# Reading antibody swaps against a helix-turn-helix regulator

The target is a helix-turn-helix transcriptional regulator from Eubacteriales, or possibly one domain of it: MFSKTIFGERIKELRKSHSLTQQDVAAHLHLTRTQVSDMENGKSTTSIERLYMLTLYFDVSADYLLGLSDEPKRR

The starting binder is an antibody Fv: VH: QVQLKQSDAELVKPGASVKISCKASGYTFTNAAMHWVKQKPEQGLDWIGYILPRLGLIKYNEKFKDKVTLTADKSSSTASMHLNSLTSEDSAVYFCKRGYYNSDYWGQGTTLTVSS VL: DILMTQSHKFMSTSVGDRVSITCKASQDVDDELAWYQQKPGRSPKVLIYSATKRATGVPDRFTGSGSGTDFTLTISNVQSEDLTDYFCQQDYDYPRTFGVGTKLELK

The two are predicted to dock like this:
């Protein structure tokens, strides 16, 4: 069961733990700040390509971002 | 347990340079950004910048861009802040801190005194 | 730069009371606001992040509210150890900026 809310919350918490702004994430993903805000608030998702970029950016597993695991470590 | 241990207090003369270090333990050093904050007793807190070691990303507060250089040594899990051309305005307590999920961790602070 | 204003540098209260500390941003910072506590000679400690979320290990007598420009830290049932300094900080835009702080004192 995929949840846009869980996806967005995990991205927001990862961003805050790295002490980055929405503009930092937007620049990395080639999105606008509004698009990042919408994603964090559970209003939209993103492409598989951007999901891949997020896993490398935050060094977390795709399973964690997708809500398939509560373990953020990549493996 | 996460710990950030900063280098000892420094007493230096105007015009000198100093390096303040912050050694991390209890987590994988590269997994979190390291931030630096300046605190003067009557002027509150100033954010200096961050370094994210895994990606080599560095961001400075423009106020400190010509004063400060941030580095990280992954092999020793140590972040460092170099301050140049010291004046009495640089006398302060300097903190390293890191972010993590729903909490943060701060070093104990390093007092820098620039005597004129 | 986003100016963070804490209108009261000092506030007086009594143990057991309820007190509210305010913080106003010079522009909309959404929910990108944290509250810190700092005791003399110690490093700051985060109490509230994302405007309303309590950090790990923080007693539930601390609550955060607000969004946009107006934010409040409320301490219910004030304890003697709560009589210290409190700062807000925004992390919406660079440079990240702090309020000058509010010192909570015994009435």
């Amino acid at each position: 069961m995929f949840s846009k809310t869980i996806f967005g919350e995990r991205i927001k918490e990862l961003r805050k733990s790295h002490s980055l702004t929405q503009q930092d994430v937007a620049a990395h993903l080639h999105l606008t700040r509004t698009q990042v805000s919408d994603m964090e608030n559970g209003k939209s998702t993103t492409s598989i390509e951007r999901l891949y970029m997020l896993t490398l950016y935050f060094d977390v597993s795709a399973d964690y971002l997708l809500g398939l695991s509560d373990e953020p470590k990549r493996r | 347990q996460v710990q950030l241990k900063q280098s000892d207090a420094e007493l230096v003369k105007p015009g000198a340079s100093v390096k303040i270090s912050c050694k991390a333990s209890g987590y994988t050093f590269t997994n979190a950004a390291m931030h630096w904050v300046k605190q003067k007793p009557e002027q509150g807190l100033d954010w200096i910048g961050y370094i994210l070691p895994r990606l080599g990303l560095i961001k400075y507060n423009e106020k400190f861009k010509d004063k400060v250089t941030l580095t990280a040594d992954k092999s020793s899990s140590t972040a460092s802040m170099h301050l140049n051309s010291l004046t009495s305005e640089d006398s302060a307590v300097y903190f390293c801190k890191r972010g993590y999920y729903n909490s943060d961790y701060w070093g104990q602070g390093t007092t820098l005194t620039v005597s004129s | 730069d986003i100016l963070m204003t804490q209108s009261h540098k000092f506030m007086s209260t009594s143990v057991g009371d309820r007190v509210s500390i305010t913080c106003k941003a010079s522009q909309d910072v959404d929910d990108e606001l944290a509250w810190y506590q700092q005791k003399p000679g110690r490093s700051p400690k985060v109490l509230i992040y994302s405007a309303t979320k309590r950090a790990t290990g923080v007693p539930d007598r601390f609550t955060g509210s607000g969004s946009g420009t107006d934010f409040t830290l409320t301490i219910s049932n004030v304890q003697s150890e709560d009589l210290t300094d409190y700062f807000c900080q925004q992390d919406y835009d660079y440079p990240r900026t702090f309020g000058v702080g509010t010192k909570l004192e015994l009435k």

The site spans the target's K12 to D24, plus R33, E40 and L56 to D59. It is mostly helical, with S19, L20, T21 and D59 in loops. Binder residues are marked HC (heavy chain) or LC (light chain) and numbered sequentially along each chain; unmarked residues are the target's. All structures and binding effects here are computed predictions, not experimental findings. The starting design is the first running best.

## HC N31->D and HC G99->M

Q: HC N31 (CDR-H1) makes a backbone hydrogen bond to H18, and HC G99 (CDR-H3) grazes S17. What is the predicted net effect on binding of swapping them for aspartate and methionine?

A: Essentially none, so the running best stands. HC D31 keeps the bond but sits near the like-charged D59, which HC R54 stops touching. HC M99 gains a backbone hydrogen bond to S19. Gains and costs may cancel.

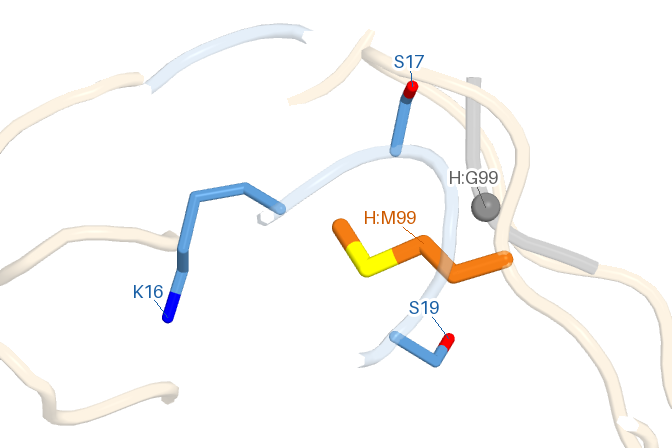
HC G99->M near K16, S17 and S19, with the old side chain gray, the new one orange and target residues blue. Each close-up shows one of several predicted models, with close polar atoms joined by dashes; the text counts only contacts that most of the models share.

## HC Y100->D

Q: HC Y100 (CDR-H3) only brushes S17. Is predicted binding worse or better with aspartate?

A: Better, and this mutant becomes the running best. HC D100 rests against S17, and HC Y50 reaches D24. The salt bridges from LC D31 to K12 and LC D91 to K16 disappear, as does the like-charge pairing of LC E32 with E40. Shedding a bulky ring may let the binder settle more favorably.

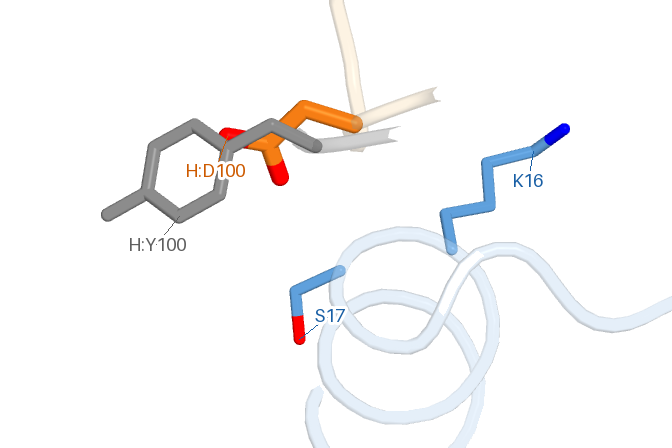
HC Y100->D near K16 and S17, with the old binder overlaid on the new pose.

## HC R54->N

Q: HC R54 (CDR-H2) hydrogen-bonds to H18 and the backbone of L56 and Y57, and lies against F58 and D59. True or false: the asparagine mutant is predicted to outperform the running best.

A: False, it would underperform. HC N54 merely skims L56. Asparagine is probably too short to replace arginine's far-reaching hydrogen bond donors.

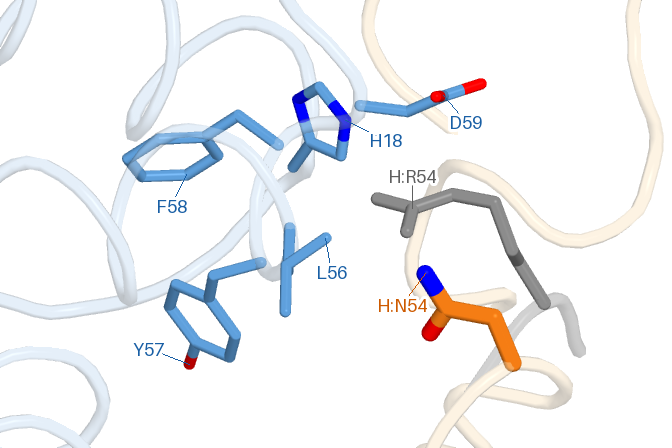
HC R54->N beside H18, L56, Y57, F58 and D59.

## HC L55->T

Q: HC L55 (CDR-H2) leans on Y57. What is the expected net effect on binding of threonine here?

A: A net loss. HC T55 makes no lasting contact, and HC R54 loses its bond to L56, although light-chain salt bridges return. The tyrosine ring likely needs a longer nonpolar partner.

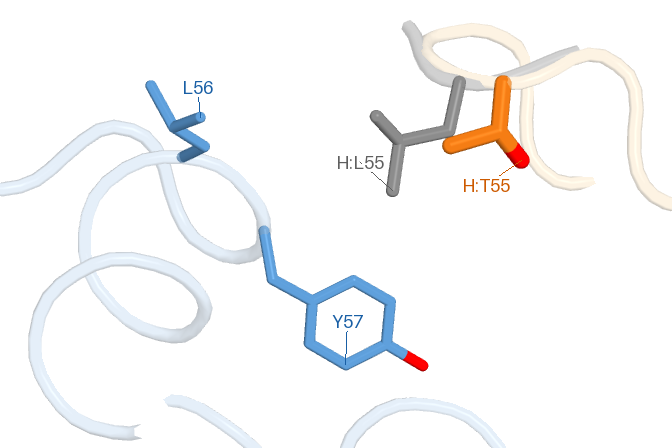
HC L55->T beside L56 and Y57.

## LC Y94->D

Q: LC Y94 (CDR-L3) lies against T21 and D24 and hydrogen-bonds to D24. Is modelled binding worse or better with aspartate?

A: Neither; it is about unchanged, and the swap is left behind. LC D94 gives up those contacts and puts negative charge near D24. New hydrogen bonds from HC N31 to D59 and HC H35 to the H18 backbone may compensate.

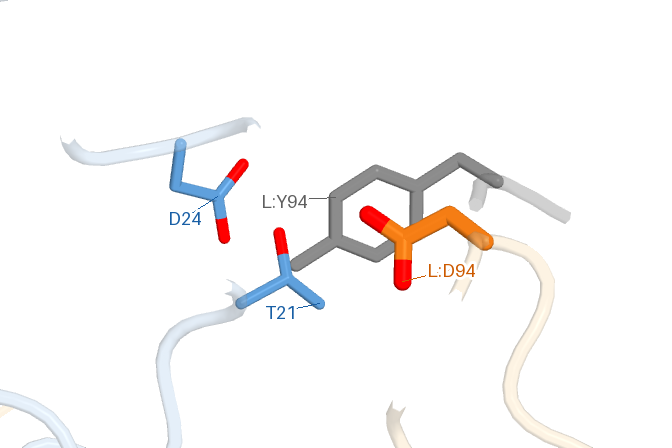
LC Y94->D beside T21 and D24.

## LC Y92->H

Q: LC Y92 (CDR-L3) rests on R33. True or false: the histidine mutant is expected to bind better than the running best.

A: False, it would fall far short. LC H92 still touches R33 and even hydrogen-bonds to it, while HC D100 slips off S17. A smaller, more polar ring may suit arginine less well, though the contacts hardly explain so large a drop.

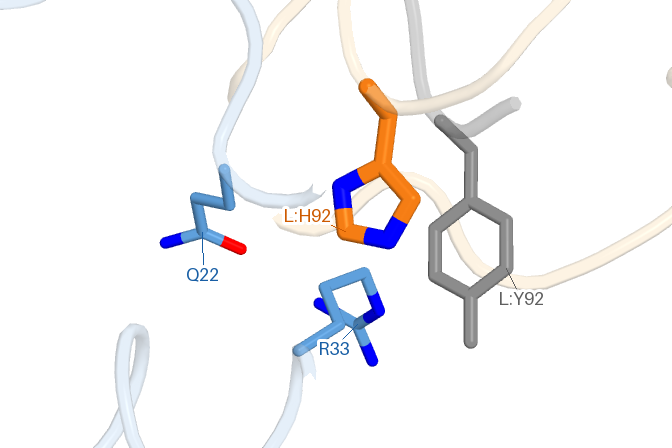
LC Y92->H near Q22 and R33.

## HC L52->I

Q: HC L52 (CDR-H2) now just grazes L20. What is the predicted net effect on binding of isoleucine?

A: A net loss. HC I52 sits more firmly against L20, but HC A32 and HC A33 lose contacts with H18 and S19, including a bond between backbones. Branching close to the main chain may nudge neighboring CDR-H1 out of register.

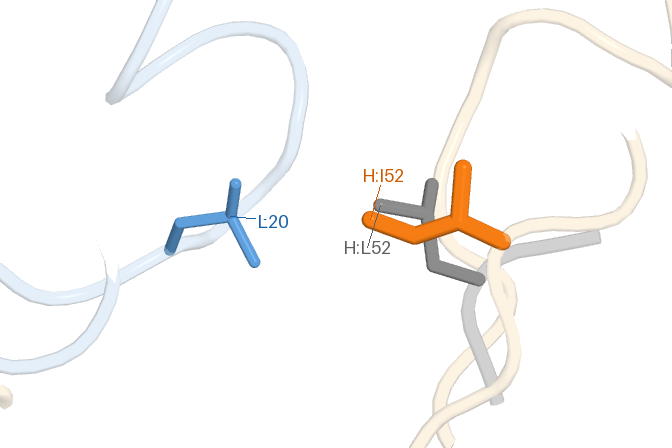
HC L52->I beside L20.

## HC G99->S and LC Y92->F

Q: HC G99 now makes a backbone hydrogen bond to S19, and LC Y92 rests on R33. Is predicted binding worse or better with serine and phenylalanine, respectively?

A: Better, and both swaps enter the running best. HC S99 keeps the bond and adds close contact with S19. LC F92 stays against R33, suggesting the tyrosine hydroxyl is dispensable. Serine may fill a small gap, but neither swap can be credited separately.

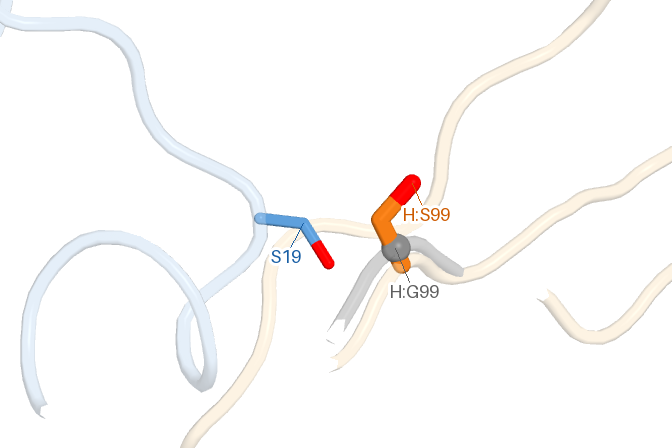
HC G99->S beside S19.

## LC D91->S

Q: LC D91 (CDR-L3) currently makes only glancing contact with T21. True or false: the serine mutant is predicted to beat the running best.

A: False, it would underperform. LC S91 touches T21 just as lightly, so the contacts give no explanation. Negative charge may help near K16, which the aspartate pairs with in the starting design.

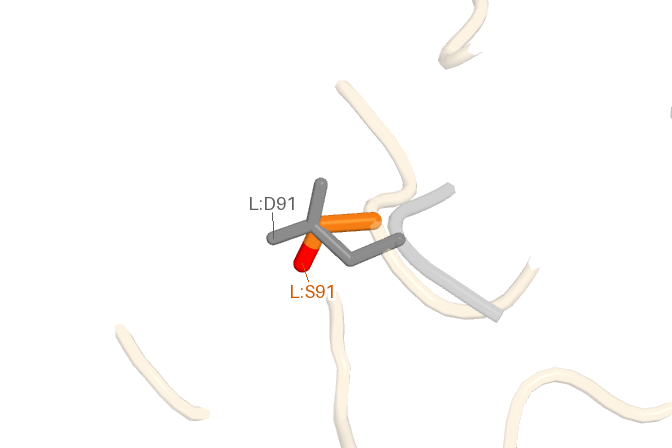
LC D91->S, with no target residue close enough to draw.

## LC F92->H

Q: LC F92 lies against R33. What is the computed net effect on binding of histidine in this background?

A: A net loss. LC H92 again touches R33 and hydrogen-bonds to it. With histidine trailing both tyrosine and phenylalanine, a six-membered aromatic face seems worth more here than an extra hydrogen bond.

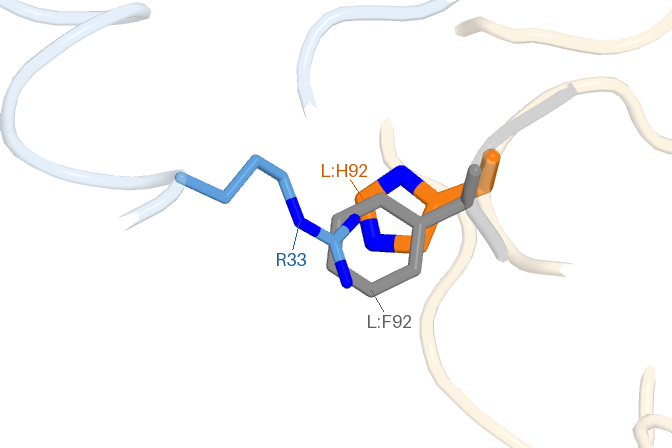
LC F92->H beside R33.

## LC E32->G

Q: LC E32 (CDR-L1) forms a salt bridge with R15. Is expected binding worse or better with glycine?

A: Far worse. The mutant cannot be placed reliably on the target, so its contacts are unknown. Glycine probably removes a charged anchor and may also loosen the loop.

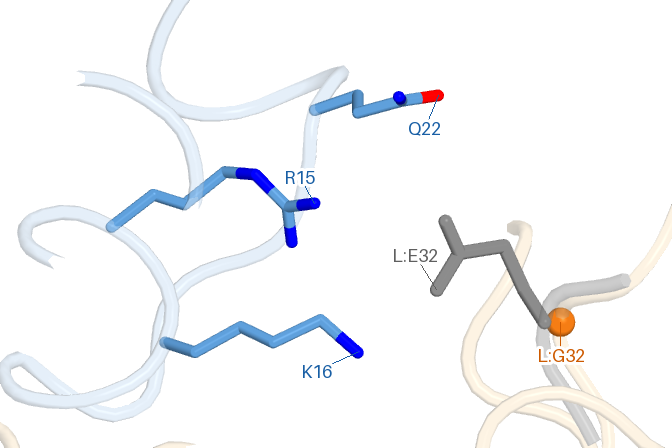
LC E32->G near R15, K16 and Q22.

## LC R96->F

Q: LC R96 (CDR-L3) lightly brushes S19, L20 and T21. True or false: the phenylalanine mutant is predicted to outperform the running best.

A: True, by a wide margin, and it becomes the running best. LC F96 settles against T21. HC H35 hydrogen-bonds to S19, HC Y50 meets S19 and HC L52 meets H18, while CDR-H1 residues 31 to 33 lose contacts with H18. A nonpolar ring probably suits this uncharged loop better than arginine, whose charge is costly to bury.

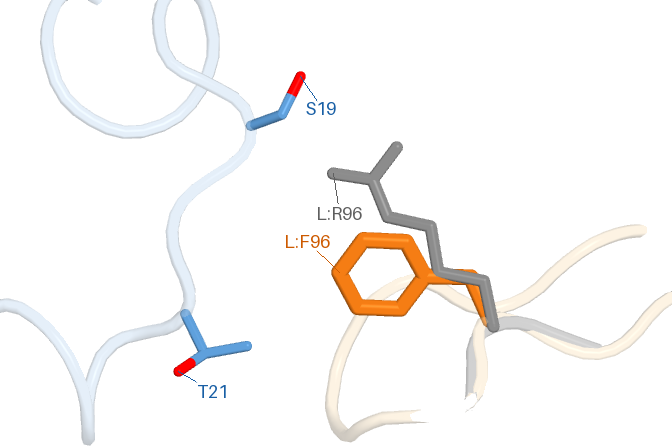
LC R96->F near S19 and T21, with the old binder overlaid on the new pose.

## HC L52->F and HC D100->L

Q: HC L52 now sits against H18, and HC D100 hydrogen-bonds to S17. What is the predicted net effect on binding of phenylalanine and leucine, respectively?

A: About none, so neither is kept. HC F52 retains H18, while HC L100 only skims S17. HC L55 gains L20 and HC Y101 gains K16, but HC R54 pulls away from F58 and D59. These shifts may offset one another.

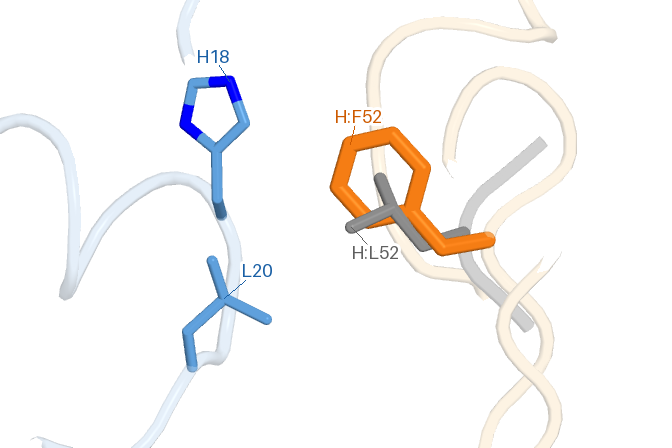
HC L52->F beside H18 and L20.

## HC A33->L

Q: HC A33 (CDR-H1) grazes H18 and S19. Is modelled binding worse or better with leucine?

A: Far worse, and no trustworthy bound arrangement emerges. Leucine likely needs more room than this spot offers.

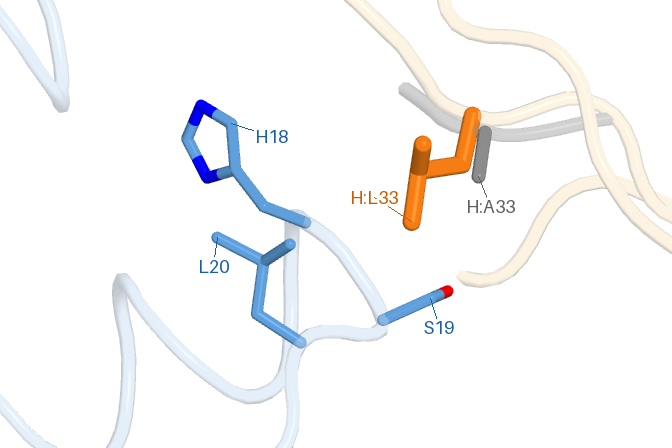
HC A33->L near H18, S19 and L20, with the mutant overlaid on the earlier design's pose.

## HC N31->K and LC D93->N

Q: HC N31 now just brushes S17 and H18, as LC D93 (CDR-L3) does T21 and R33. True or false: the mutant with lysine and asparagine, respectively, is expected to outperform the running best.

A: False, the two would roughly tie, and the running best stands. HC K31 forms a salt bridge with D59, while LC N93 remains marginal. An exposed bridge may add little, though the swaps could also mask each other.

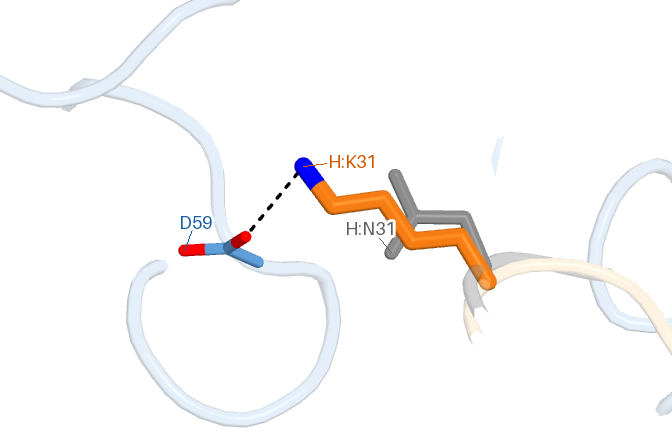
HC N31->K beside D59.

## The overall best and what the target wants

The overall best carries HC G99->S, HC Y100->D, LC Y92->F and LC R96->F: VH: QVQLKQSDAELVKPGASVKISCKASGYTFTNAAMHWVKQKPEQGLDWIGYILPRLGLIKYNEKFKDKVTLTADKSSSTASMHLNSLTSEDSAVYFCKRSDYNSDYWGQGTTLTVSS VL: DILMTQSHKFMSTSVGDRVSITCKASQDVDDELAWYQQKPGRSPKVLIYSATKRATGVPDRFTGSGSGTDFTLTISNVQSEDLTDYFCQQDFDYPFTFGVGTKLELK

Its interface is modelled with confidence, and it is predicted to bind far better than the starting design.

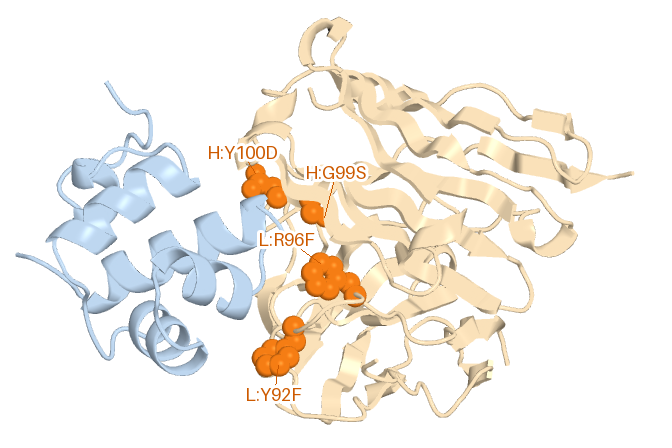
The final complex, with the target pale blue, the binder pale orange and side chains differing from the start as orange spheres.

The predictions favor acidic residues facing the target's basic helix: LC E32 at R15 and K16, and LC D91 at K16, with LC D31 also reaching K12. They favor phenylalanine at LC 96 against T21 and a six-membered aromatic ring at LC 92 against R33. On the heavy chain, they favor the long, donor-rich HC R54 at the L56 and Y57 backbone, with nonpolar HC L55 against Y57.

Around S17 to S19, HC H35 and HC Y50 supply hydrogen bonds and HC L52 covers H18. Aspartate is preferred to tyrosine at HC 100, while serine at HC 99 helps only as far as its paired swap shows. HC 31 and LC 93 appear tolerant, though only in paired swaps, and LC 94 accepts aspartate despite its tyrosine's contacts.

The predictions argue against bulk at HC 33, isoleucine at HC 52, shorter side chains at HC 54 and 55, histidine at LC 92, arginine at LC 96, and removing the acids at LC 32 and 91.